The target was an ABC transporter substrate-binding protein from Chromatiales, or possibly one domain of it. Its site spanned helices, strands and a loop, where numerous arginines lay alongside hydrophobic and uncharged polar side chains.

Target sequence: MNVRMMRMRIAVAMLAIGAVTAAAASHAQEAPERTPEQVIRDASDLTMEAIEGRREELAKDAEALFAIVDEVLLPRWDRQYTGQLVMGRYWREATPEQREEFITALYRKLLGSYGDGILEYEADQLRITGTRGDPAEGRVMVDSEVRLEDGTPVPISYRLRLVDNRWLLYDVVVEGISYVTNYRNQYASEFRAKGVEGVIEELRAELESGDS

The starting design was a helical minibinder of 76 residues: EDLFERYEKMSPEKKEFFLELYDIFADIFIESDSDDEAEDALEEKYKELSKKLKGDKDIFDDFQENWKLLDLFFFQ

All structures and binding outcomes described here were computed, and none was measured. Each step made one or two swaps in the incumbent, the best binder up to that point, and was judged against it.

The first step combined F4→L and Y7→G in helix 1, and predicted binding was far weaker. F4 had rested against target T181, N182 and N185, while Y7 had covered target G176 and I177 and hydrogen-bonded to the G176 backbone. The variant could not be placed reliably. Losing aromatic surface and putting glycine in a helix could each have contributed, but the effects were not separated. The starting design was kept.

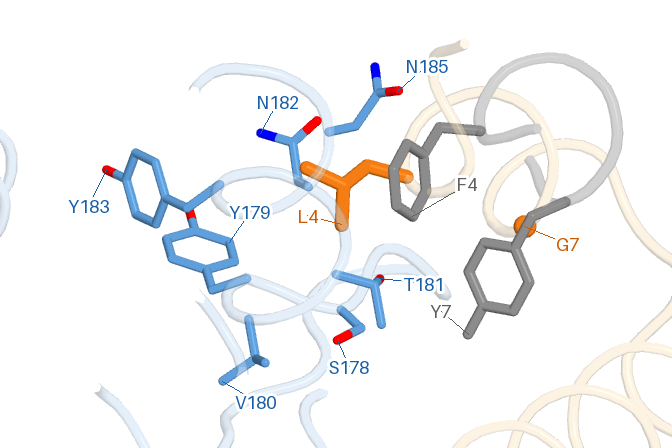
F4→L and Y7→G near target T181, N182 and N185, with the variant laid onto the earlier pose, old side chains in gray, new ones in orange and target residues in blue. Here and below, any dashes link polar atoms that lie close in one sampled model; the text follows the consensus of the predictions, so the two can differ.

With F29→D in helix 2, the modelled interaction got weaker, and the swap was dropped. The backbone of F29 had hydrogen-bonded to target R92, and no dependable pose emerged for the variant. Aspartate could in principle make the same backbone bond, so the ring may have helped to position this part of the helix.

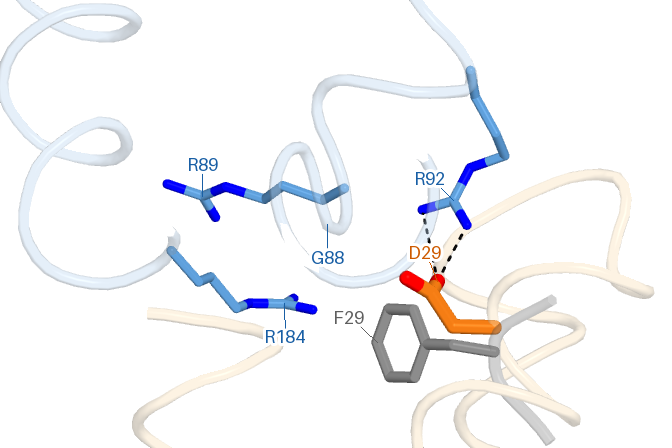
F29→D, shown with target G88, R89, R92 and R184.

Y22→L, also in helix 2, left the score about level and the incumbent in place. Tyrosine had touched target L85 and T181, whereas leucine reached only L85. Elsewhere, binder D2 and the F4 backbone gained hydrogen bonds to target N185, and binder D23 settled against target Y170, perhaps compensating for the smaller side chain.

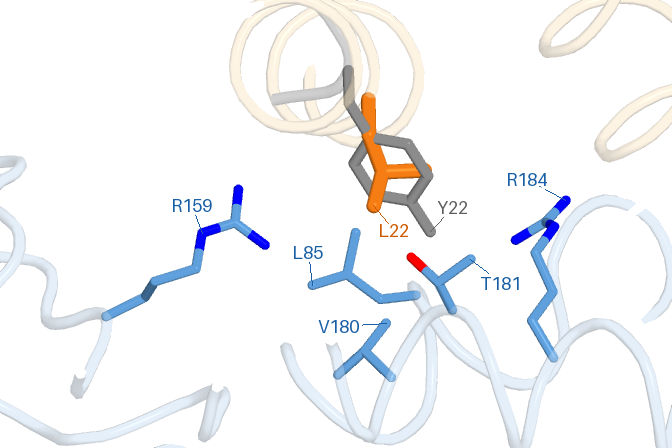
Y22→L among target L85, V180, T181 and R184.

The helix 1 swap E8→K was strongly favored by the calculation and gave a new incumbent. Both glutamate and lysine lay against target I177, so the direct contact did not explain the gain. Binder Y22 newly met target R184, and binder F29 met target R89, suggesting that the charge reversal acted indirectly on the fit of helix 2.

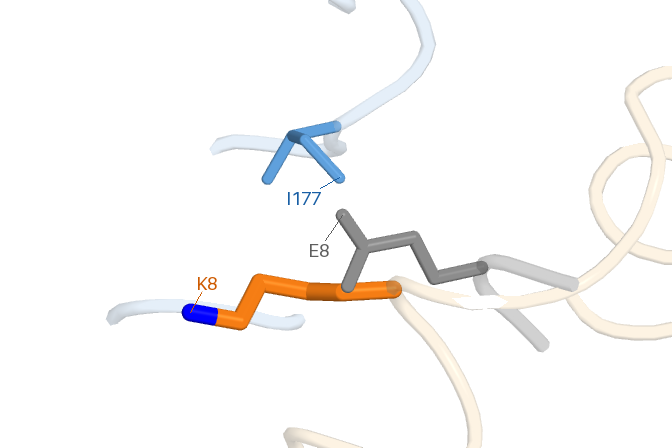
E8→K beside target I177.

Next, K15→Q in helix 2 made predicted binding much weaker and was discarded. Lysine had leaned on G176 in the target loop, but glutamine found no lasting partner. The binder shifted, its Y7 losing a hydrogen bond to the target S178 backbone while its S32 backbone gained one to target R92. The long lysine side chain may have helped seat the binder against the loop.

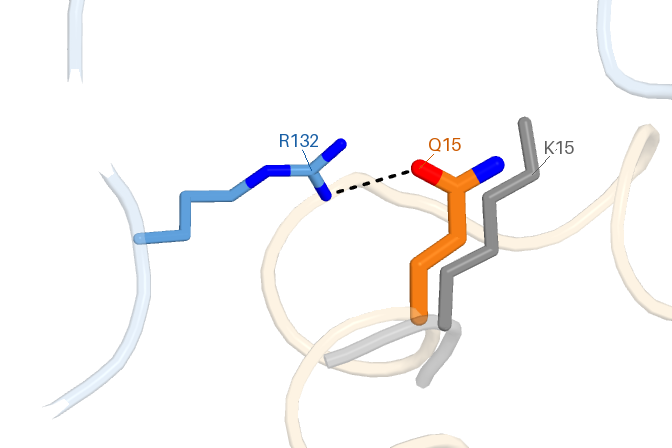
K15→Q and target R132, with the old binder laid onto the new pose.

Pairing E48→A in helix 3 with D58→E in helix 4 proved far inferior by the score, and neither was retained. Position 48 had no persistent target contact in either form. D58 had formed a salt bridge with target R7, whereas glutamate only grazed target M1 and M6. Binder Y22 also lost target R184, although new contacts appeared elsewhere. The missing bridge was a plausible cause, but an effect of alanine on the binder itself could not be excluded.

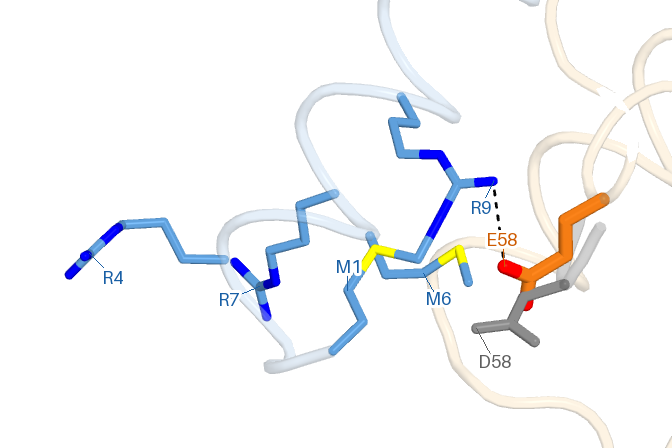
D58→E near target M1, M6, R7 and R9.

The calculation disfavored D23→L in helix 2 with K52→I in helix 3, so the incumbent stood. D23 had formed salt bridges with target R139 and R159 and a hydrogen bond with target Y170. Leucine, capable of neither interaction, lay against target L85 instead, while binder E20 took up a bridge to R159. Position 52 merely brushed target M14 before and after, making the loss of aspartate the likelier explanation.

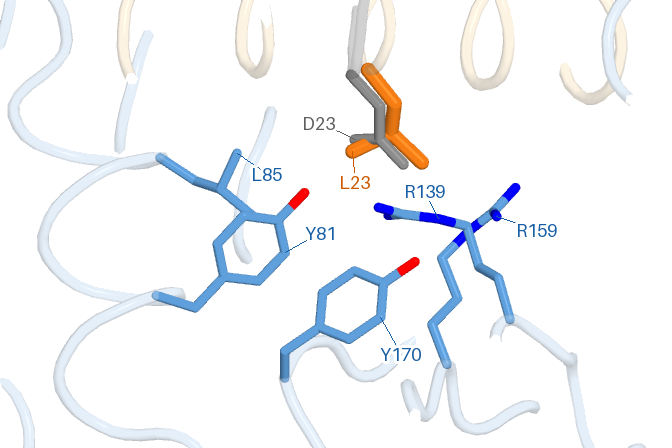
D23→L with target L85, R139, R159 and Y170.

After Y7→T in helix 1 and F73→L in helix 4, predicted binding was weaker, and the pair was set aside. Y7 had hydrogen-bonded to the backbone of target G176 and S178 and contacted I177 and T181; the shorter threonine held none of these. Leucine at 73 preserved contact with target R184 and N185, while binder F4 moved from target T181 and N185 to I177. The pattern pointed to tyrosine's reach, without isolating it.

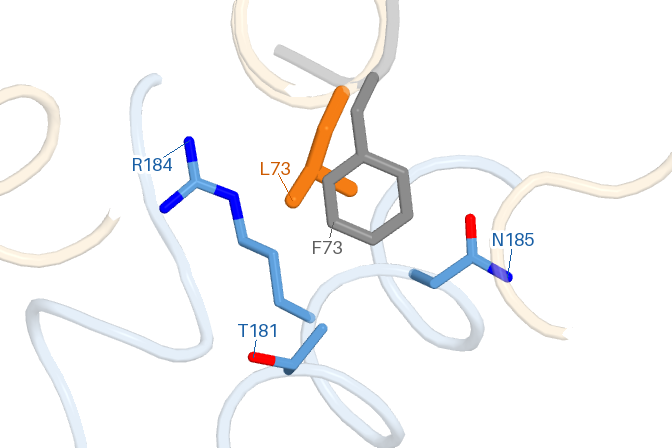
F73→L alongside target T181, R184 and N185.

S32→V, in the loop after helix 2, was heavily disfavored by the calculation and was not kept. Serine had only skimmed target R92, yet the valine variant had no trustworthy pose. So slight a contact did not account for the result; the branched side chain may have disturbed the loop's conformation.

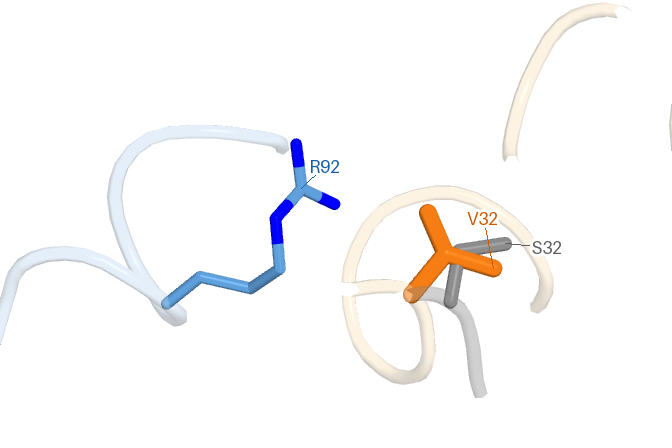
S32→V beside target R92, with the variant laid onto the earlier pose.

Following D35→S in helix 3, the modelled interaction got much weaker, leaving the incumbent unchanged. Aspartate had formed salt bridges with target R89 and R92, and the variant's placement was uncertain. A short, neutral serine presumably could not replace a carboxylate that anchored the binder to these arginines.

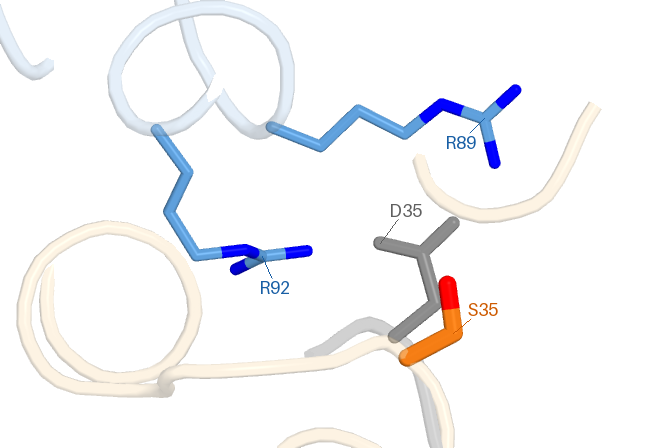
D35→S with target R89 and R92, the variant superposed on the earlier pose.

Y22→F together with Q76→N at the C terminus made little difference to predicted binding and was not adopted. Phenylalanine stayed against target L85, V180 and T181, but lacked tyrosine's hydrogen bond to the L85 backbone and its contact with target R184. Position 76 bonded to target R192 through its backbone in both forms. The hydroxyl at 22 therefore appeared dispensable.

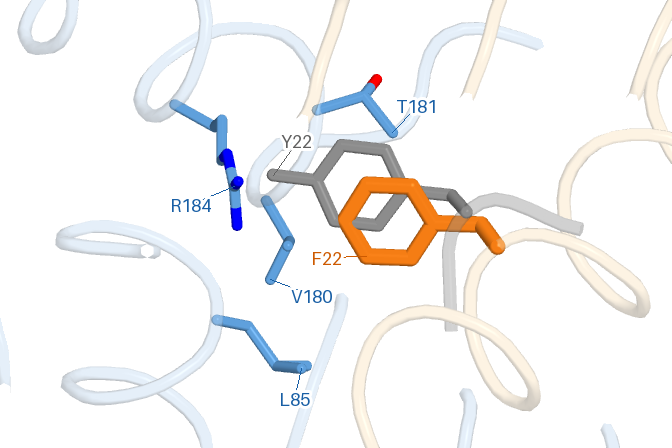
Y22→F among target L85, V180, T181 and R184.

E16→D with Y22→F, both in helix 2, was superior by the score, and this design became the incumbent. Aspartate kept the salt bridge to target R132 and added contact with target M14. F22 lay against target V180, T181 and R184 but no longer engaged L85. Binder F74 gained target R184, while binder F29 lost its packing against target R89. Since Y22→F had brought no gain in the previous pairing, the shorter acid may have been responsible, though it was never tested alone.

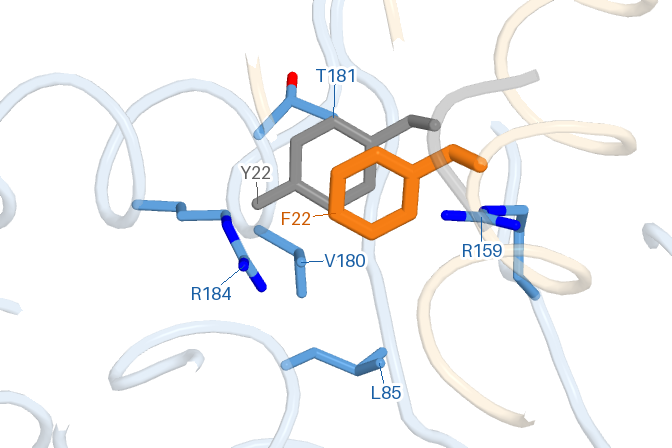
Y22→F, shown with target L85, R159, V180, T181 and R184.

The calculation was essentially indifferent to D33→G in the loop and F75→Y in helix 4, and neither was carried forward. Position 33 remained at the fringe of target R92. Position 75 went from a glancing contact with target R89 to a hydrogen bond, but this used the binder's backbone rather than the added hydroxyl.

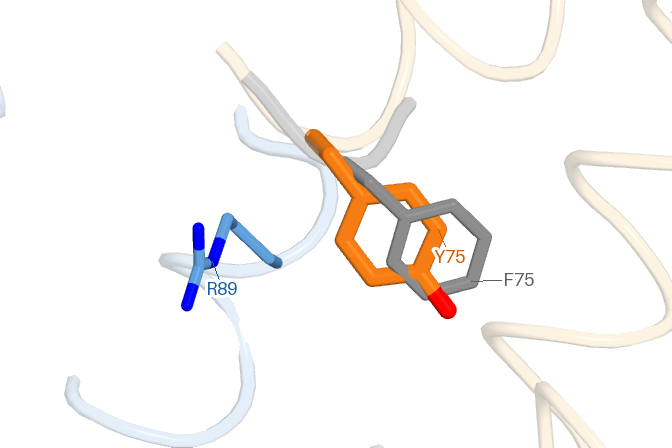
F75→Y next to target R89.

For K8→F with D23→N, predicted binding was far weaker, and the incumbent was retained. Phenylalanine touched target I177 as lysine had. Asparagine hydrogen-bonded to target R159 and Y170 but, being neutral, gave up the salt bridges to R139 and R159. This again suggested a need for negative charge at 23, although position 8 had already mattered without changing partners and might have shared the cost.

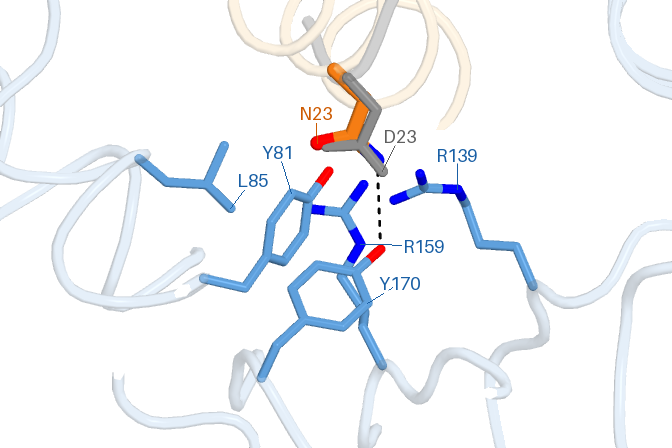
D23→N near target Y81, R139, R159 and Y170.

With F4→M and F73→M, the modelled interaction got stronger, and both swaps entered the incumbent. M4 preserved the contacts with target T181, N182 and N185, while position 73 moved from target R184 and N185 to T181. Binder F18 also reached T181, and binder Q76 gained a hydrogen bond to N185. Flexible methionines may have fitted this target helix better than rigid rings, but neither could be credited separately.

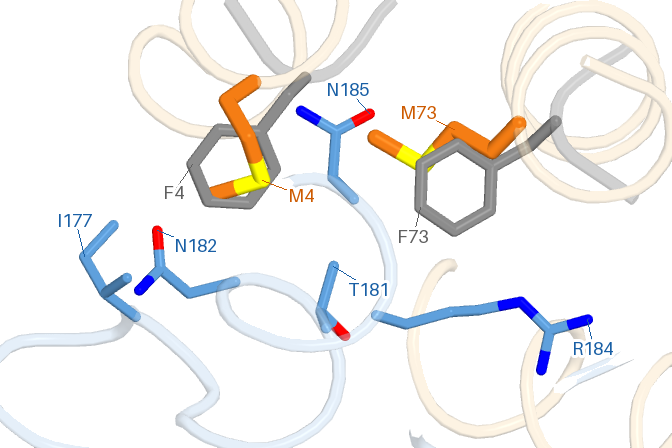
F4→M and F73→M around target I177, T181, N182, R184 and N185.

A26→G in helix 2 with F75→L scored about the same as the incumbent, which was kept. Position 26 stayed only marginally in touch with target L85, and leucine maintained the backbone hydrogen bond from 75 to target R89, consistent with a minor role for that side chain. Binder D27 gained packing against target Y81, while binder Q76 lost its bond to target N185.

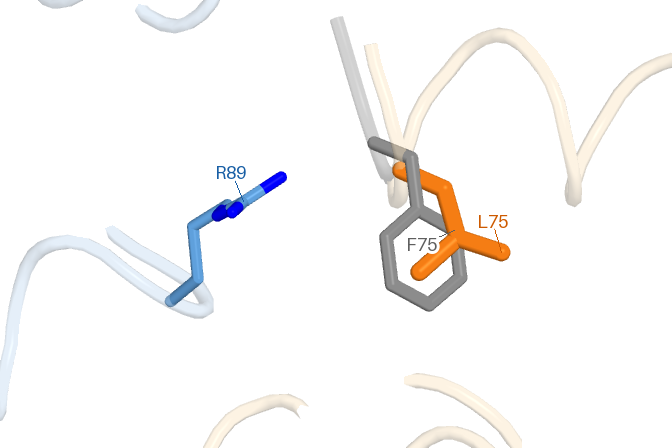
F75→L and target R89, with the old binder superposed on the new pose.

The best design overall carried F4→M, E8→K, E16→D, Y22→F and F73→M. It was far superior to the start by the score, and its interface was predicted with confidence.

Final sequence: EDLMERYKKMSPEKKDFFLELFDIFADIFIESDSDDEAEDALEEKYKELSKKLKGDKDIFDDFQENWKLLDLMFFQ

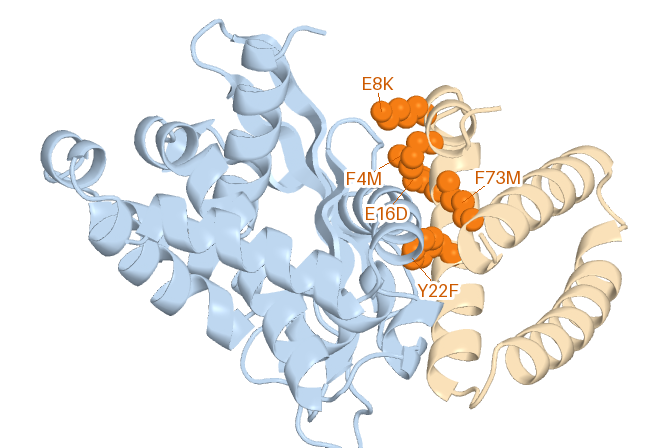
The whole final complex, with the target in pale blue, the binder in pale orange and side chains that differ from the start as orange spheres.

Taken together, the predictions favored a binder that met the target's arginines with acids: D35 facing target R89 and R92, D23 facing R139 and R159, and D16 facing R132. Of these, only D35 was tested alone, and binder D27, which also bridged to target R139, was never varied. Along the target loop from G176 to S178, they favored lysines at binder positions 8 and 15 and, on evidence from paired swaps, a tyrosine at 7 able to reach the backbone. Against the target helix from V180 to N185, they favored hydrophobic side chains, with methionines together at 4 and 73, and phenylalanine, tyrosine or leucine all tolerated at 22. Binder positions 26, 33, 75 and 76 accepted the swaps tried. By the same calculations, the changes to avoid were removing the charge at 23 or 35, shrinking Y7, and placing glutamine at 15, aspartate at 29 or valine at 32, as well as combining E48→A with D58→E.